Sequence edits in a nanobody designed against a FeoA-like protein

The target is a ferrous iron transporter FeoA-like domain-containing protein from Bacteroidota.

Target sequence: MEATADLLLQGEKAKITGLEDGQFSQKLAEMGCVPGTEIIRLYQSSRGSCIAYRIDTYLLGLRKEEARMIKVMPFVPDPLPENTV

Starting nanobody, numbered sequentially along the chain: QVQLVESVGGLVQPGDSLRLSCAASGPVSRIGLMAWFRQVPGKEREFVSHILRDGSTAYADSVEGRFTISRDSAKRTVYLQMNTLAPEDTAAYYCAAWERLSPNDWWLFRLLSWGQGTLVTVSS

Structure prediction before any mutation:
Amino acid sequence: MEATADLLLQGEKAKITGLEDGQFSQKLAEMGCVPGTEIIRLYQSSRGSCIAYRIDTYLLGLRKEEARMIKVMPFVPDPLPENTV
Amino acid sequence: QVQLVESVGGLVQPGDSLRLSCAASGPVSRIGLMAWFRQVPGKEREFVSHILRDGSTAYADSVEGRFTISRDSAKRTVYLQMNTLAPEDTAAYYCAAWERLSPNDWWLFRLLSWGQGTLVTVSS
């Protein structure tokens, strides 16, 4: 149910539920990027090193290990049926 | 403060091409990133493409290979070349500008302004 931001799919929206403690989370909090705020994944990185998000009026680019520090509750889409070939 | 004016969009057929432009004015030296977003009525704005001041680009997966973002710094204008258009590309397209805040171990941009939006319709 709770996930981390690196697991969001392109276009998927979630609510931030927590940030890991540290220098990174402190900077995000200073800009108002705190629990309760919505985060949206913009695209899969075309070069594989950076994951882009929109948080309100901010765009934020993170490496996967940094994105894992952002805990989220995804807004639930309809689950995709599993396909067996 | 930063003002953005998009070109007129259009009505086109599947497979056609269309080029949008967005001219920036005001304190344009603050712009670190220009972007295109699009919005289908009843949906949230979705990212299409951006270009940074250093010329690096990124694209949403759904448009990569078909759309190209470019910039003419002398005219303070960004372009979106849209090729192989399909009905799912129908949307209001918005130009947007962001300023860069922090380049440390991650990048962060703050919104300066949106354009008014321009409608692109791809009929079937």
């Amino acid at each position: 149910m709770e996930a981390t931001a690196d697991l969001l799919l392109q276009g998927e929206k979630a609510k931030i539920t927590g940030l890991e403690d540290g220098q990174f989370s402190q900077k995000l909090a200073e800009m108002g990027c705190v629990p309760g705020t919505e985060i949206i994944r913009l695209y899969q990185s075309s070069r594989g090193s950076c994951i882009a998000y929109r948080i309100d009026t901010y765009l934020l680019g993170l490496r996967k290990e940094e994105a894992r520090m952002i805990k989220v509750m995804p807004f639930v889409p309809d689950p995709l049926p599993e396909n067996t070939v | 403060q930063v003002q953005l004016v998009e070109s007129v969009g259009g009505l086109v057929q599947p497979g056609d091409s269309l080029r949008l432009s967005c001219a920036a004015s005001g304190p344009v030296s603050r712009i670190g990133l220009m972007a295109w977003f699009r919005q289908v009525p009843g949906k949230e704005r979705e990212f299409v493409s951006h270009i940074l001041r250093d010329g690096s680009t990124a694209y949403a997966d759904s448009v990569e290979g078909r759309f190209t973002i470019s910039r003419d710094s002398a005219k303070r204008t960004v372009y979106l070349q849209m090729n192989t258009l399909a009905p799912e590309d129908t949307a209001a397209y918005y130009c947007a500008a962001w300023e860069r805040l922090s380049p440390n171990d991650w990048w962060l941009f703050r919104l300066l302004s949106w354009g008014q939006g321009t409608l692109v319709t791809v009929s079937s």

All structures and effects described here are computed predictions, not experimental measurements.

1. The first candidate is Y59->V/L101->F. Binder Y59, in CDR2, only grazes target Y43, while L101, in CDR3, rests against target Y58. The predicted effect is neutral, and the starting design remains the parent sequence. V59 has no lasting contact, F101 keeps the same partner, and binder W107 loses target C50 and A52. The added ring appears to offer little over leucine.

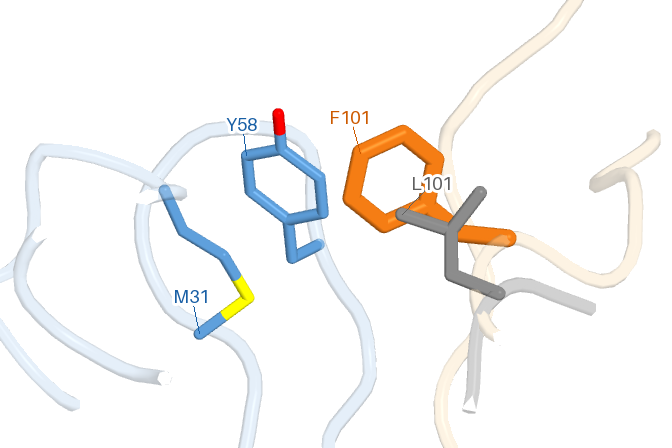
The L101->F edit beside target M31 and Y58, with the old side chain in gray, the new one in orange and target residues in blue. In every panel, a dashed line is a polar contact in that particular model; a bond that most other predictions lack is treated as absent in the text.

2. W98->Y edits a CDR3 residue that lies against target L59 and hydrogen-bonds to the backbone of target T57. The predicted effect is positive, and this candidate becomes the parent sequence. Y98 retains L59 but loses the hydrogen bond, so the contacts do not explain the gain.

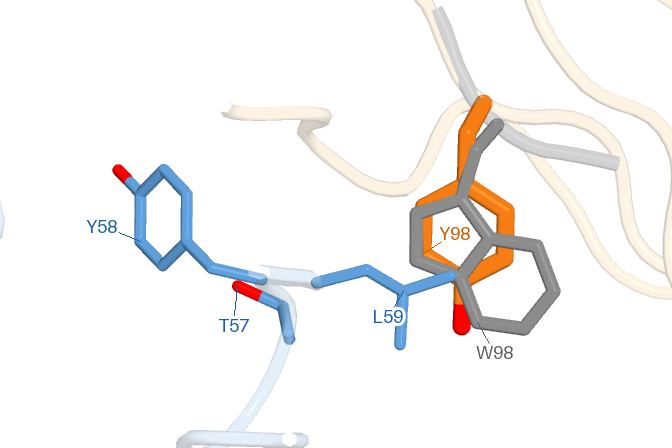
The W98->Y edit with target T57, Y58 and L59.

3. In A58->E/L108->Y, the CDR2 alanine touches target Y43 and the CDR3 leucine sits against target M31, Y58 and L60. The pair has a positive predicted effect and is carried forward. E58 stays on Y43, while Y108 keeps the leucine's partners and adds a hydrogen bond to the M31 backbone. Nearby, binder W106 trades target F24 and L60 for M31. Anchoring a ring with a hydroxyl plausibly helps, although either edit could contribute.

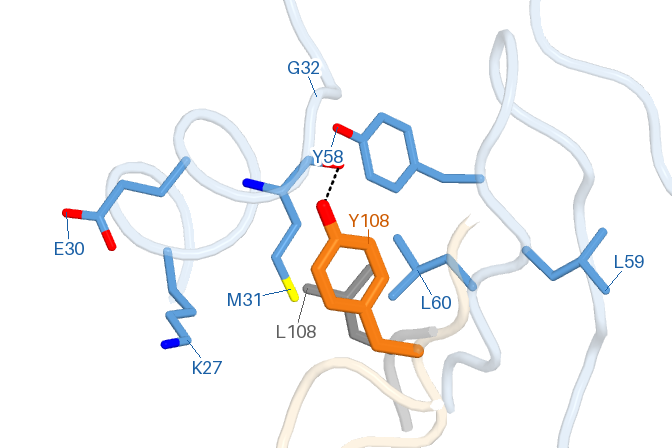
The L108->Y edit among target K27, E30, M31, Y58 and L60.

4. Y59->W/Y98->H replaces the binder tyrosines that brush target Y43 and contact target L59, respectively. Here the predicted effect is negative, and the parent sequence stands. The contacts are unchanged and give no clear reason. The smaller, more polar histidine may cover L59 less well, but its role is not isolated.

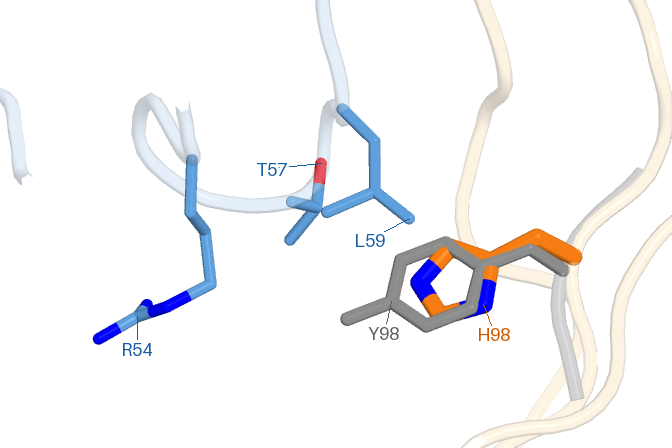
The Y98->H edit with target R54, T57 and L59.

5. W106->L edits the CDR3 tryptophan that spans target K27, M31, L62 and E66. A negative effect is predicted, so the edit is dropped. L106 makes only glancing contact with K27 and M31. This largely helical surface probably needs a broad ring to cover its hydrophobic side chains and the aliphatic stems of its charged ones.

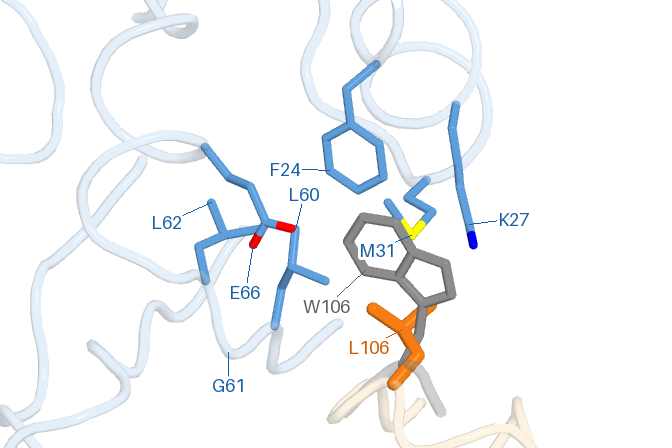
The W106->L edit with target F24, K27, M31, L62 and E66.

6. Y59->I/Y108->V combines an edit at the binder's marginal contact with target Y43 and one at the tyrosine that touches target M31, Y58 and L60 and bonds to the M31 backbone. The predicted effect is negative, and neither is kept. I59 has no stable contact, and V108 touches only M31, without the hydrogen bond. Valine is probably too short for this site, though the edits are not separated.

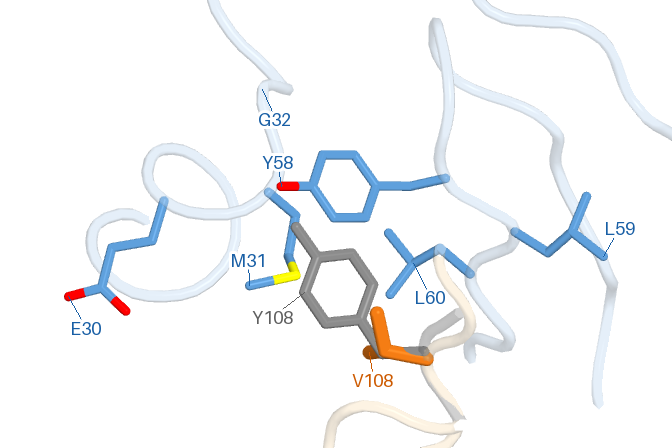
The Y108->V edit near target M31, Y58 and L60.

7. Y108->M alone replaces the same tyrosine, with its packing and its bond to target M31. The predicted effect is strongly negative, leaving the parent sequence in place. M108 reaches target M31 and L60 but loses target Y58 and the hydrogen bond, which suggests that a flexible hydrophobic chain cannot stand in for the phenol ring. The contacts do not explain why this candidate fares worse than the one with valine.

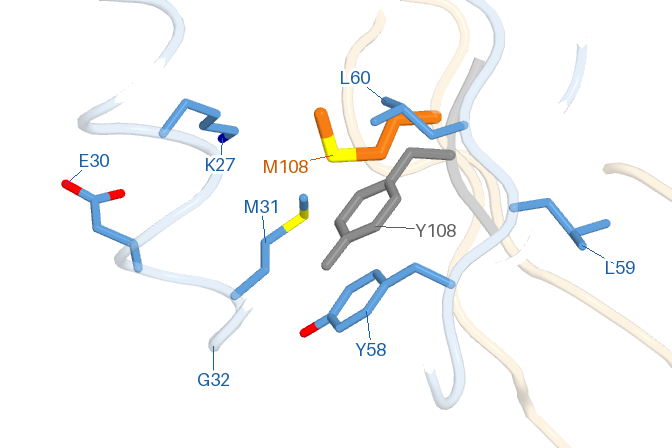
The Y108->M edit among target K27, M31, Y58 and L60.

8. Y98->W/W107->G edits two CDR3 residues. Y98 touches target L59, while W107 covers target L59, L60 and G61 and forms a main-chain hydrogen bond with G61. The candidate is set aside with a large negative predicted effect. W98 regains its bond to target T57, but G107 keeps only the main-chain bond, and binder Y108 loses its bond to target M31. Stripping the indole from the target strand probably compounds the return to the less favored W98.

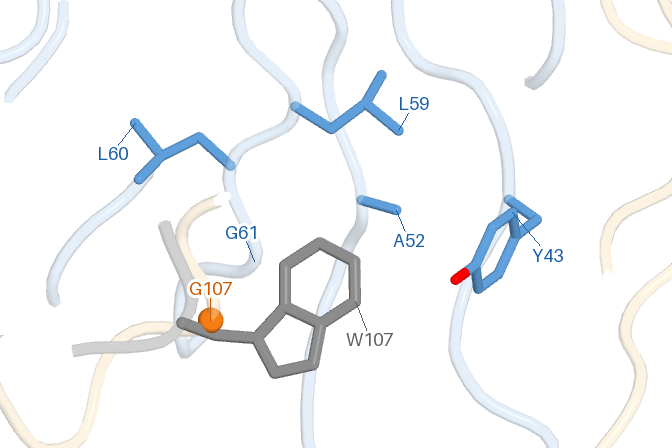
The W107->G edit with target Y43, A52, L59, L60 and G61.

9. In E58->Y/Y108->Q, the binder glutamate contacts target Y43, and the outgoing tyrosine engages target M31, Y58 and L60. The prediction is strongly negative, and the parent sequence is retained. The new tyrosine stays on Y43. Q108 lacks the M31 hydrogen bond and the contact with target Y58, and binder D61 loses its bond to target Q10. Glutamine may suit the hydrophobic site poorly, although both edits could matter.

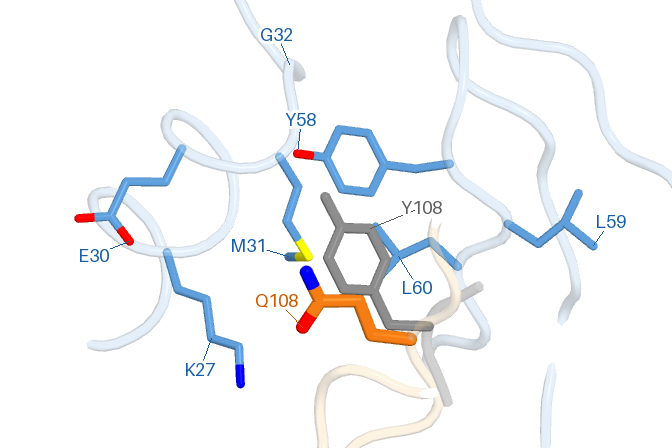
The Y108->Q edit among target E30, M31, Y58 and L60.

10. L111->T edits a CDR3 residue that packs against target T57 and shares a main-chain hydrogen bond with it. Its predicted effect is negative, so leucine stays. T111 keeps that bond and adds another to the T57 backbone, but loses the packing. Nonpolar contact seems to be worth more here than an extra polar bond, which must compete with water.

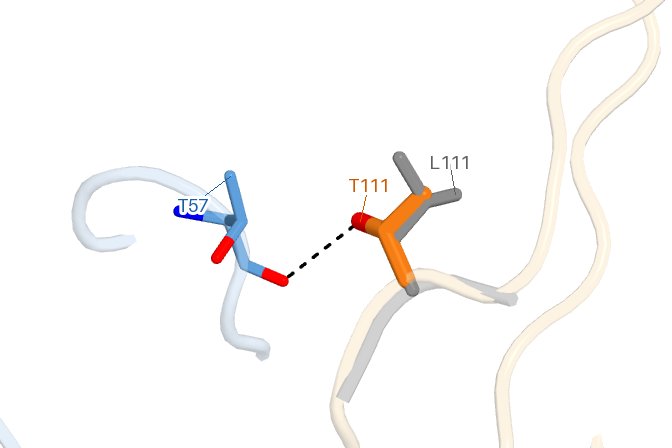
The L111->T edit beside target T57.

11. E58->S/Y108->R again replaces the binder residues facing target Y43 and the M31, Y58 and L60 patch. With a strongly negative predicted effect, it is not adopted. S58 adds a hydrogen bond to Y43, while R108 gives up target Y58 and the bond to M31. Placing a charge against hydrophobic residues may add to the cost of losing the ring.

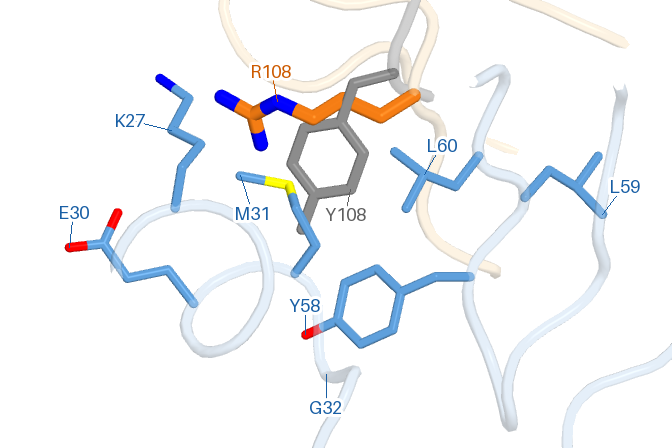
The Y108->R edit among target K27, E30, M31, Y58 and L60.

12. H50->V/L52->E lies in CDR2, where H50 both touches and hydrogen-bonds to target Y43, and L52 has no consistent contact. The predicted effect is positive, making this the new parent sequence. V50 meets Y43 without a hydrogen bond, and E52 merely skims it. Binder E58 now reaches target S45 and W107 regains target A52, while D61 loses its bond to target Q10. The smaller valine may let the surfaces settle together, but neither edit can be credited alone.

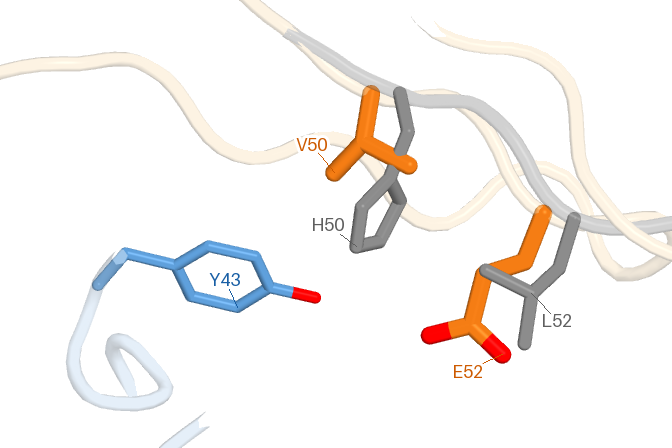
The H50->V/L52->E edits beside target Y43.

13. Next is E58->Q/W107->S. In the parent sequence, E58 contacts target Y43, S45 and S46, hydrogen-bonding to both the backbone and side chain of S46. W107 covers target A52 and L59 through G61. The effect is predicted to be strongly negative, and both edits are discarded. Q58 loses the S46 side-chain bond, and S107 keeps only the main-chain bond to G61. A new salt bridge between binder D105 and target K27 does not compensate. As with glycine, the missing indole is a likely cause, though not an isolated one.

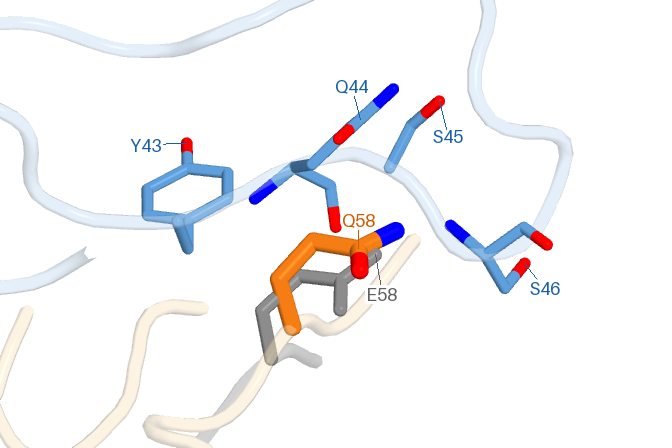
The E58->Q edit with target Y43, Q44, S45 and S46.

14. Y108->L/R110->E edits two CDR3 residues that touch target Y58, the first also engaging target M31 and L60. This gives a negative predicted effect and is not carried forward. Both new residues keep their packing partners, but L108 cannot bond to the M31 backbone. That loss could explain the result, as could the charge reversal at 110.

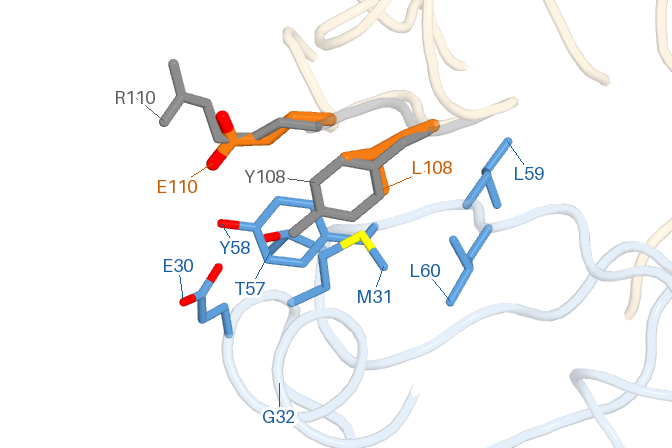
The Y108->L/R110->E edits with target M31, T57, Y58 and L60.

15. Y98->I/Y108->N replaces the binder tyrosines on target L59 and on the M31, Y58 and L60 patch. The predicted effect is strongly negative, and the parent sequence is unchanged. The candidate has no reliably modelled binding position, so its contacts cannot be interpreted. Removing both rings may leave CDR3 poorly anchored.

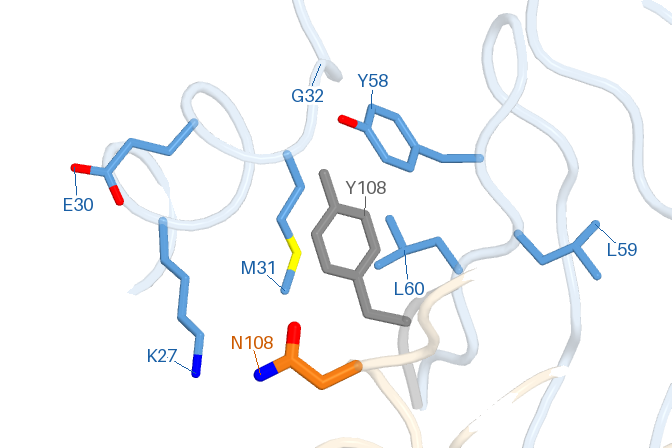
The Y108->N edit with target M31, Y58 and L60.

16. E52->N/E58->D edits the CDR2 glutamates, the first grazing target Y43 and the second contacting target Y43, S45 and S46. Essentially no change is predicted, and the parent sequence is kept. N52 has no persistent contact. D58 retains the packing and the S46 backbone bond but not the side-chain bond, while binder D61 bonds to target Q10 again. The shorter acid appears to be tolerated in this pairing.

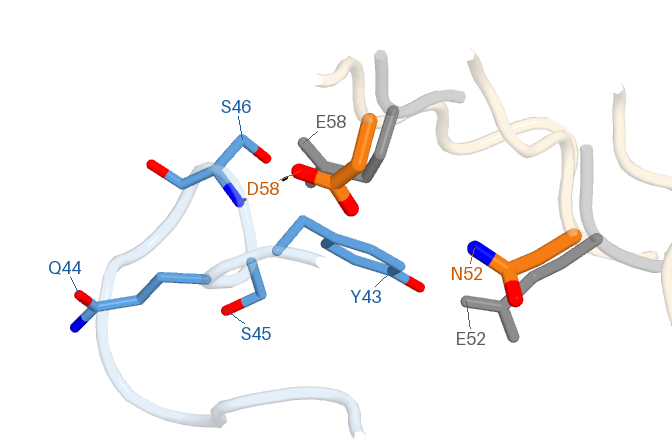
The E52->N/E58->D edits with target Y43, Q44, S45 and S46.

17. V50->H/Y108->L restores starting residues where binder V50 touches target Y43 and Y108 engages target M31, Y58 and L60. The predicted effect is negative, so neither edit is retained. H50 recovers its hydrogen bond to Y43, but L108 lacks the bond to M31. Binder W106 also loses target L62 and E66, and W107 loses target A52. Poorer seating of CDR3 is a plausible cause, and either edit may be responsible.

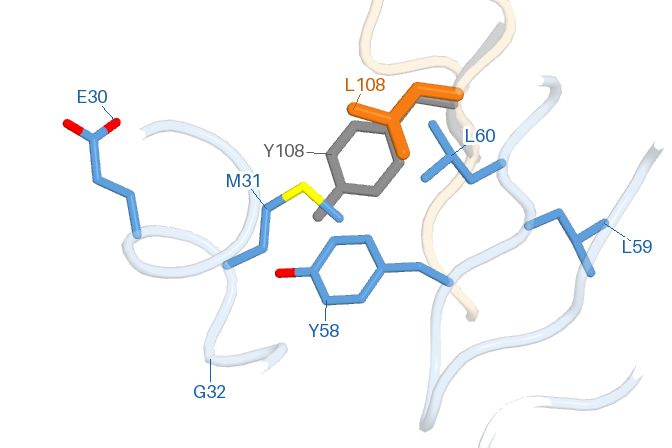
The Y108->L edit with target M31, Y58 and L60.

The best design is candidate 12, which carries H50->V/L52->E/A58->E/W98->Y/L108->Y. Its interface is modelled with confidence, and the predicted effect relative to the starting design is strongly positive.

Final sequence: QVQLVESVGGLVQPGDSLRLSCAASGPVSRIGLMAWFRQVPGKEREFVSVIERDGSTEYADSVEGRFTISRDSAKRTVYLQMNTLAPEDTAAYYCAAYERLSPNDWWYFRLLSWGQGTLVTVSS

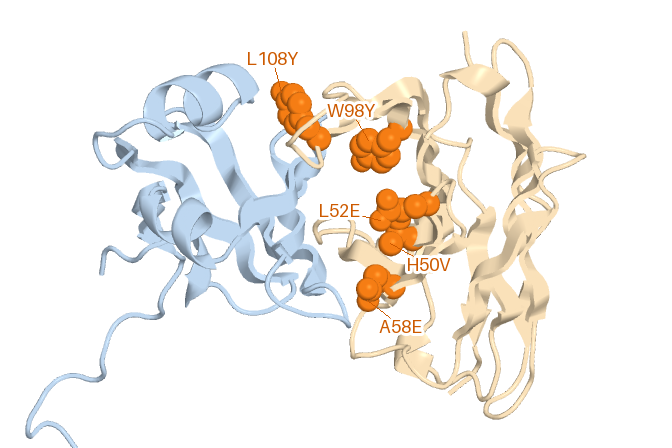
The final complex, with the target in pale blue, the binder in pale orange and side chains that differ from the start as orange spheres.

For this target, the predictions favor an aromatic CDR3 laid along target T57 to G61, with main-chain hydrogen bonds from binder W107, F109 and L111. Binder 108 is best as tyrosine, which covers target M31, Y58 and L60 and bonds to the M31 backbone. Tryptophan is favored at 106, against the helical surface around target K27 and M31, and probably at 107, against target A52 and L59 to G61. Tyrosine is preferred to tryptophan at 98, and leucine to threonine at 111.

Around target Y43, the predictions favor binder V50 together with E52, and an acid at 58 reaching target S45 and S46, although these preferences rest on paired edits. The unedited framework adds F37 on target R54, F47 on target L42 and Y43, and a salt bridge from E44 to target K13. The predictions argue against shrinking the CDR3 aromatics, placing flexible or charged side chains at 108, and giving up nonpolar packing merely to gain a hydrogen bond.